Engineer: The target is the sensory transduction protein regX3 from Actinomycetes.

Target sequence: MGETFQNRKEPPDGAEPATSVDPMQQETPRGQEARGQQTTEVVVVEDDPTVRAAVGAYLRANGYEVSSFGDGVSARTALRERTPDVVIVDRMLPGISGDELCRDLRSFSDVPIMMLTALGQVDDRIEGFEFGVDDYLAKPFSLRELSMRVGALVRRAQAVQAAAGEVRAGVFAIDPLRRRVWVRGEEIALTGREYDLLLFLARNEGRALGREELLREAWGWSFGEASTVTVHVRRLREKIEQDPRDPVHLRTEWGVGYRFSSDGDRS

Starting minibinder: SKEIFAKAIRLVLKSGGMSDEEAEKVVKSFSPMYEKISSSKNEKERLKEFKKLKRAIKKDPRLDAFTVPILIFLLEDFYLDQ

Analyst: Every structure and outcome here is computed, and none is measured.

Engineer: Assess whether leucine in place of the binder's Ile70 damages binding to the target.

Analyst: It does; predicted binding suffers badly. Ile70, in the binder's fourth helix, rests against Ala57, Tyr58 and Ala61 on a target helix. With leucine, no reliable bound arrangement emerges. The two side chains are the same size, but leucine branches farther from the backbone, so the likely problem is shape. Ile70 stays.

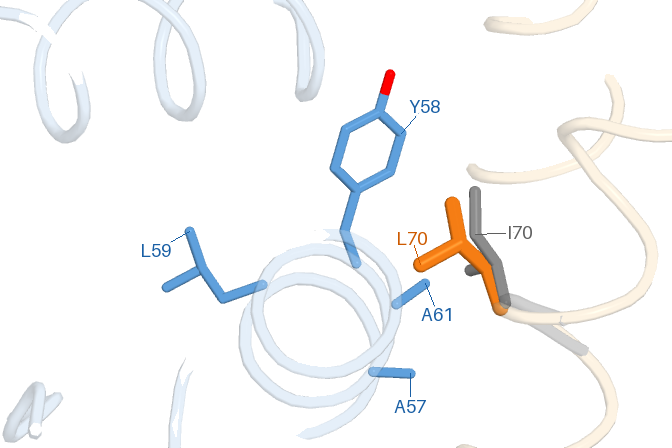
Leucine in place of Ile70, laid onto the earlier design's pose near target Ala57, Tyr58, Leu59 and Ala61, with the old side chain gray, the new one orange and target residues blue. Each close-up shows one of several predicted models, with close polar atoms joined by dashes; the text counts only contacts that most of the models share.

Engineer: Is glutamine in place of the binder's Ser15 likely to hurt the interaction?

Analyst: No, it is predicted to help a great deal. Ser15, in the first helix, touches the target's Leu143 and hydrogen-bonds to its backbone. Glutamine keeps those interactions and extends into the neighboring target loop, bonding to the backbone of Phe141 and lying against Ser142. Its longer reach and its amide, which can both donate and accept hydrogen bonds, plausibly suit this exposed backbone. This becomes the best design so far.

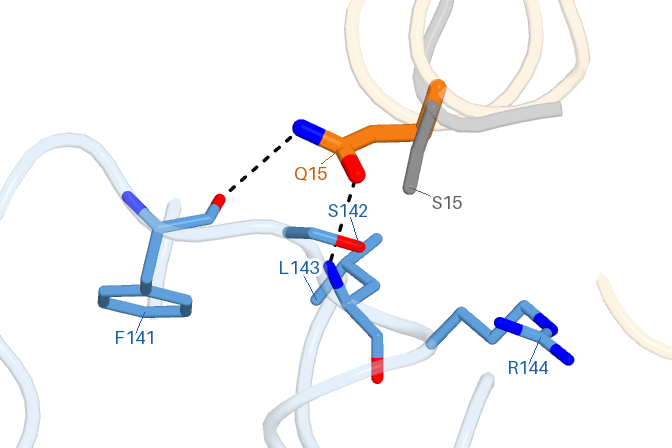
Glutamine in place of Ser15, with target Phe141, Ser142, Leu143 and Arg144.

Engineer: Would a binder with tyrosine in place of Gln15 and arginine in place of Leu74 be preferred over the best design so far?

Analyst: No, the best design so far is expected to bind far better. The variant has no dependable placement on the target. Tyrosine swaps the amide that bonds to target Phe141 and Leu143 for a bulky ring. Arginine puts a charge where Leu74, in the fourth helix, covers the nonpolar target residues Ala53 and Ala57. Either could be harmful, and this step cannot separate them. Neither is kept.

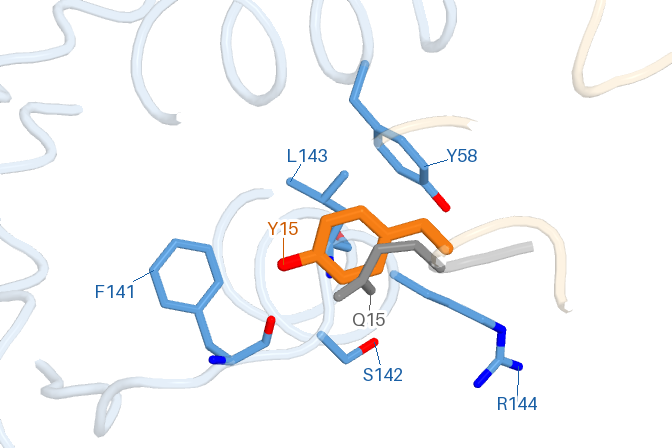
Tyrosine in place of Gln15, laid onto the earlier design's pose near target Tyr58, Phe141, Ser142, Leu143 and Arg144.

Engineer: Should glutamate in place of both Phe73 and Asp77 in the binder be avoided?

Analyst: Not necessarily; the pair is about neutral in the prediction. Both sit in the fourth helix. Glu73 lies against target Ala57, Arg60 and Ala61, as phenylalanine does, and Glu77 preserves the aspartate's salt bridge with Arg60. The binder shifts on the target, though these partners stay the same. That suggests an aromatic ring is not essential at position 73, at least in this combination. With no gain, the best design so far stands.

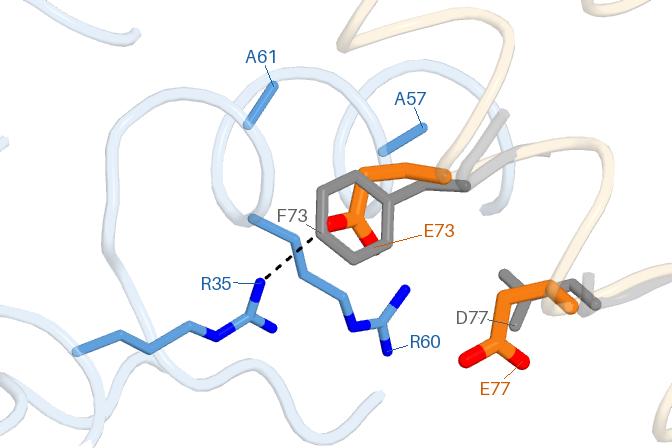
Glutamate in place of Phe73 and Asp77, with target Arg35, Ala57, Arg60 and Ala61.

Engineer: Assess whether alanine in place of the binder's Leu74 damages binding.

Analyst: It does; computed binding falls sharply, and the binder no longer settles into a credible position. Leu74 reaches target Ala53 and Ala57, whose own side chains are only methyl groups. The binder presumably has to supply the nonpolar bulk here, and another methyl is too little. Leu74 is retained.

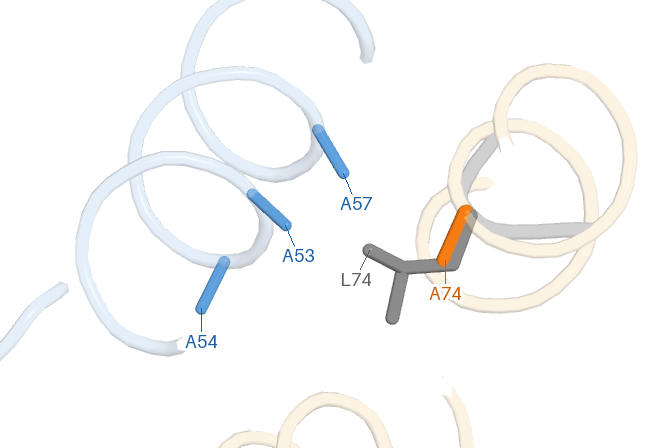
Alanine in place of Leu74, laid onto the earlier design's pose near target Ala53, Ala54 and Ala57.

Engineer: Are isoleucine in place of Phe73 and arginine in place of Leu80 in the binder likely to hurt the interaction?

Analyst: No, together they are predicted to help. Ile73 meets the same target residues as phenylalanine: Ala57, Arg60 and Ala61. Leu80, farther along the fourth helix, has no consistent contact with the target, while Arg80 brings a positive charge close to target Arg60, which would ordinarily be unfavorable. The contacts do not explain the gain, and neither replacement can take the credit alone. Both enter the best design so far.

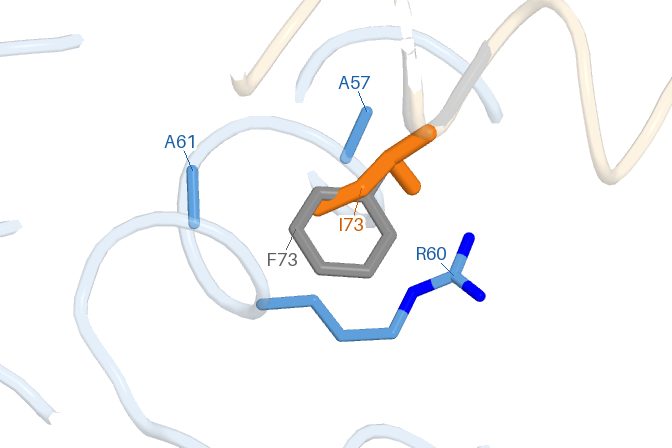
Isoleucine in place of Phe73, with the old binder laid onto the new pose beside target Ala57, Arg60 and Ala61.

Engineer: Would isoleucine in place of the binder's Gln15 be preferred for engaging the target?

Analyst: No, the glutamine version binds far better in the prediction. Isoleucine still touches target Leu143, but its side chain cannot form hydrogen bonds. The bonds to the backbone of Phe141 and Leu143 disappear, along with the contact with Ser142. The binder's Leu11 picks up target Thr50 and Val51, which does not make up the difference. Polar recognition of the backbone seems to be what position 15 contributes, so Gln15 stays.

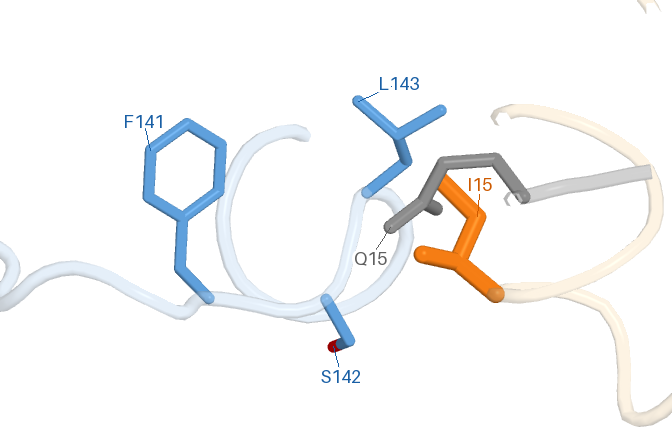
Isoleucine in place of Gln15, with target Phe141, Ser142 and Leu143.

Engineer: Should valine in place of the binder's Ala8 be avoided?

Analyst: Yes, predicted binding drops steeply. Ala8, in the first helix, only grazes target Thr50, Ala53 and Ala54. Valine presses against them more fully, but the binder's Lys7 loses its contact with Thr50 and its Val12 loses Ala54. The added bulk probably acts as a wedge between closely set helices, improving contact at one spot at the expense of its neighbors. The replacement is dropped.

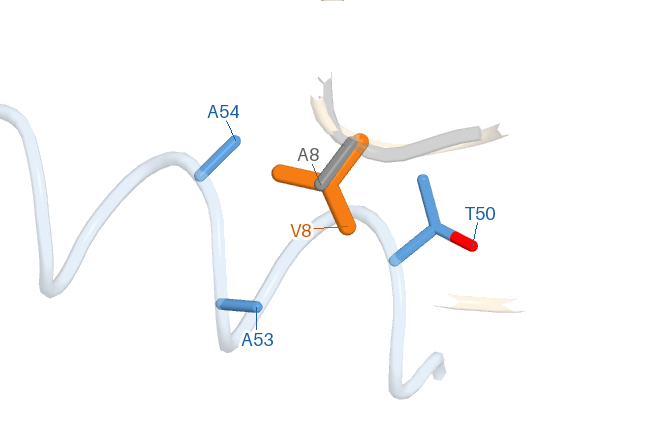
Valine in place of Ala8, with the old binder laid onto the new pose beside target Thr50, Ala53 and Ala54.

Engineer: Assess whether leucine in place of that same Ala8 damages binding.

Analyst: It does; modelled binding suffers heavily. Where alanine sits lightly against target Thr50, Ala53 and Ala54, the leucine variant yields no trustworthy complex. Both valine and leucine fare poorly despite their different branching, which points to a lack of room. Ala8 remains.

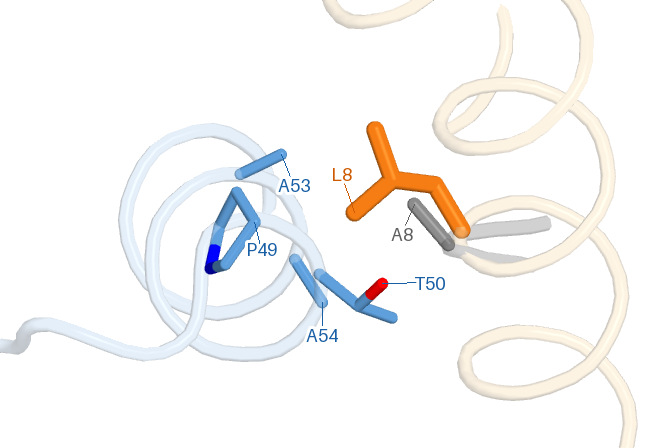
Leucine in place of Ala8, laid onto the earlier design's pose near target Pro49, Thr50, Ala53 and Ala54.

Engineer: Is proline in place of the binder's Asp77 likely to hurt the interaction?

Analyst: Yes, it is expected to hurt severely, and the binder's position on the target becomes uncertain. Proline has no charge to sustain the salt bridge with target Arg60. It also lacks the backbone NH that a helix uses for hydrogen bonding, so it may distort the fourth helix. Either effect could account for the loss, whereas the earlier glutamate keeps the charge and suits a helix. Asp77 stays.

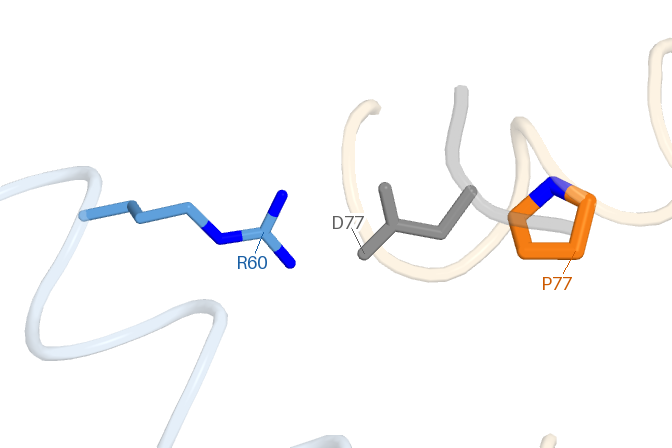
Proline in place of Asp77, laid onto the earlier design's pose near target Arg60.

Engineer: Would isoleucine in place of the binder's Leu74 be preferred over the best design so far?

Analyst: No, leucine is predicted to bind better, though the gap is smaller than with alanine. Isoleucine keeps the contact with target Ala57 but loses Ala53. Branching next to the backbone apparently places its bulk where it cannot span both alanines. Leu74 is kept.

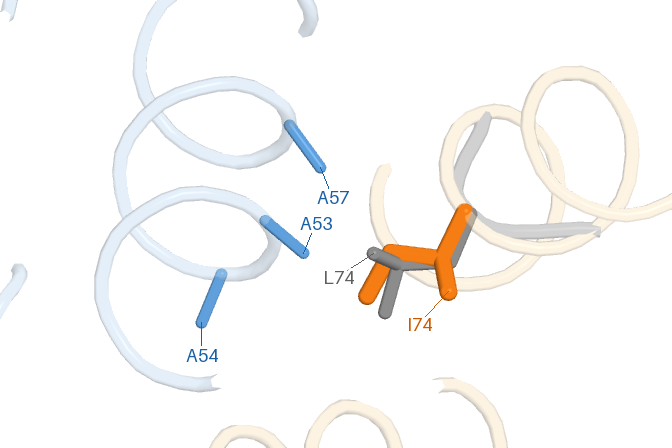
Isoleucine in place of Leu74, with target Ala53, Ala54 and Ala57.

Engineer: Should lysine in place of the binder's Pro69 be avoided?

Analyst: No, it boosts predicted binding. Pro69, in the fourth helix, just brushes target Ala61. Lysine lies against that residue and hydrogen-bonds to its backbone, while the binder's Phe66 gains contacts with target Ala61 and Asn62. A long, flexible hydrogen-bond donor seems well suited to this spot, and removing proline may also let the helix settle differently. Lys69 joins the best design so far.

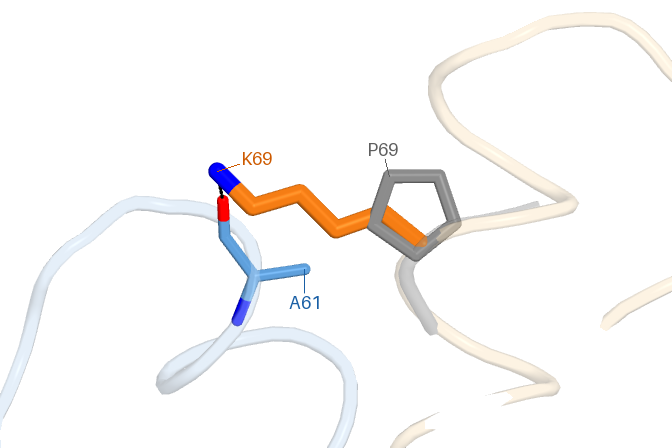
Lysine in place of Pro69, with the old binder laid onto the new pose beside target Ala61.

Engineer: Assess whether glutamine in place of Arg46 and leucine in place of Phe50 in the binder damage binding.

Analyst: They do; predicted binding suffers. Both positions are in the third helix, and neither touches the target consistently before or after, so the contacts offer no explanation. Losing a charge or an aromatic ring might alter the binder's own fold, but that is conjecture, and the two effects cannot be told apart. Neither replacement is carried forward.

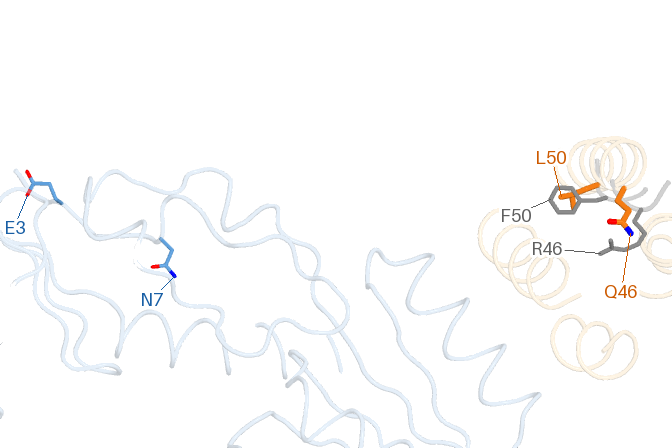
Glutamine in place of Arg46 and leucine in place of Phe50, with target Glu3 and Asn7.

Engineer: Is valine in place of the binder's Ile70 likely to hurt the interaction?

Analyst: No, the predicted interaction stays about the same. In the best design so far, Ile70 rests on target Ala57 and Tyr58, and valine does likewise. Valine shares isoleucine's branch next to the backbone, which leucine lacks. That shape may matter more here than size, although the leucine step starts from an earlier design. With nothing gained, Ile70 stays.

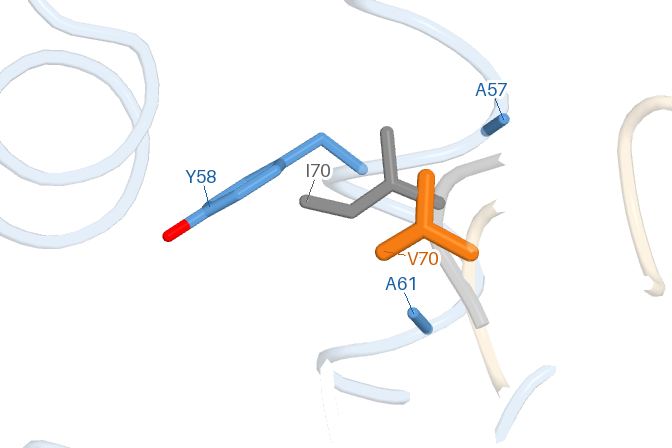
Valine in place of Ile70, with target Ala57, Tyr58 and Ala61.

Engineer: Which design is best overall?

Analyst: The one with glutamine in place of Ser15, lysine in place of Pro69, isoleucine in place of Phe73 and arginine in place of Leu80. It is predicted to bind far better than the starting design, and its interface is modelled with confidence.

Final sequence: SKEIFAKAIRLVLKQGGMSDEEAEKVVKSFSPMYEKISSSKNEKERLKEFKKLKRAIKKDPRLDAFTVKILIILLEDFYRDQ

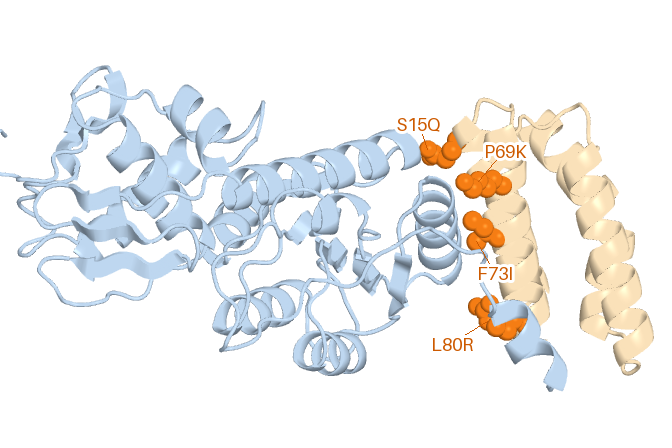
The whole final complex, with the target pale blue, the binder pale orange and the side chains that differ from the start as orange spheres.

Engineer: What does this target want from a binder?

Analyst: The predictions favor close nonpolar packing along the target's alanine-rich helix, with polar anchors around it. In the binder's first helix, Ile4 meets target Pro49, Lys7 meets Thr50, Leu11 and Val12 cover Ala54, and Leu11 also touches Leu143. These positions are never varied, so their preferences remain open. Position 8 favors a small alanine, and position 15 favors glutamine, bonding to the backbone of target Phe141 and Leu143.

In the fourth helix, the predictions favor isoleucine or valine at 70 against target Ala57 and Tyr58, and leucine at 74 across Ala53 and Ala57. Lysine at 69 bonds to the backbone of target Ala61, with the binder's Phe66 packed nearby, and an acidic residue at 77 pairs with target Arg60. Position 73 appears more tolerant, and the gain with Ile73 is seen only together with Arg80.

The predictions argue against extra bulk at 8, a purely nonpolar side chain at 15, leucine at 70, a smaller or differently branched residue at 74, and proline at 77. They also caution against assuming that residues away from the interface, such as the binder's Arg46 and Phe50, can be replaced freely.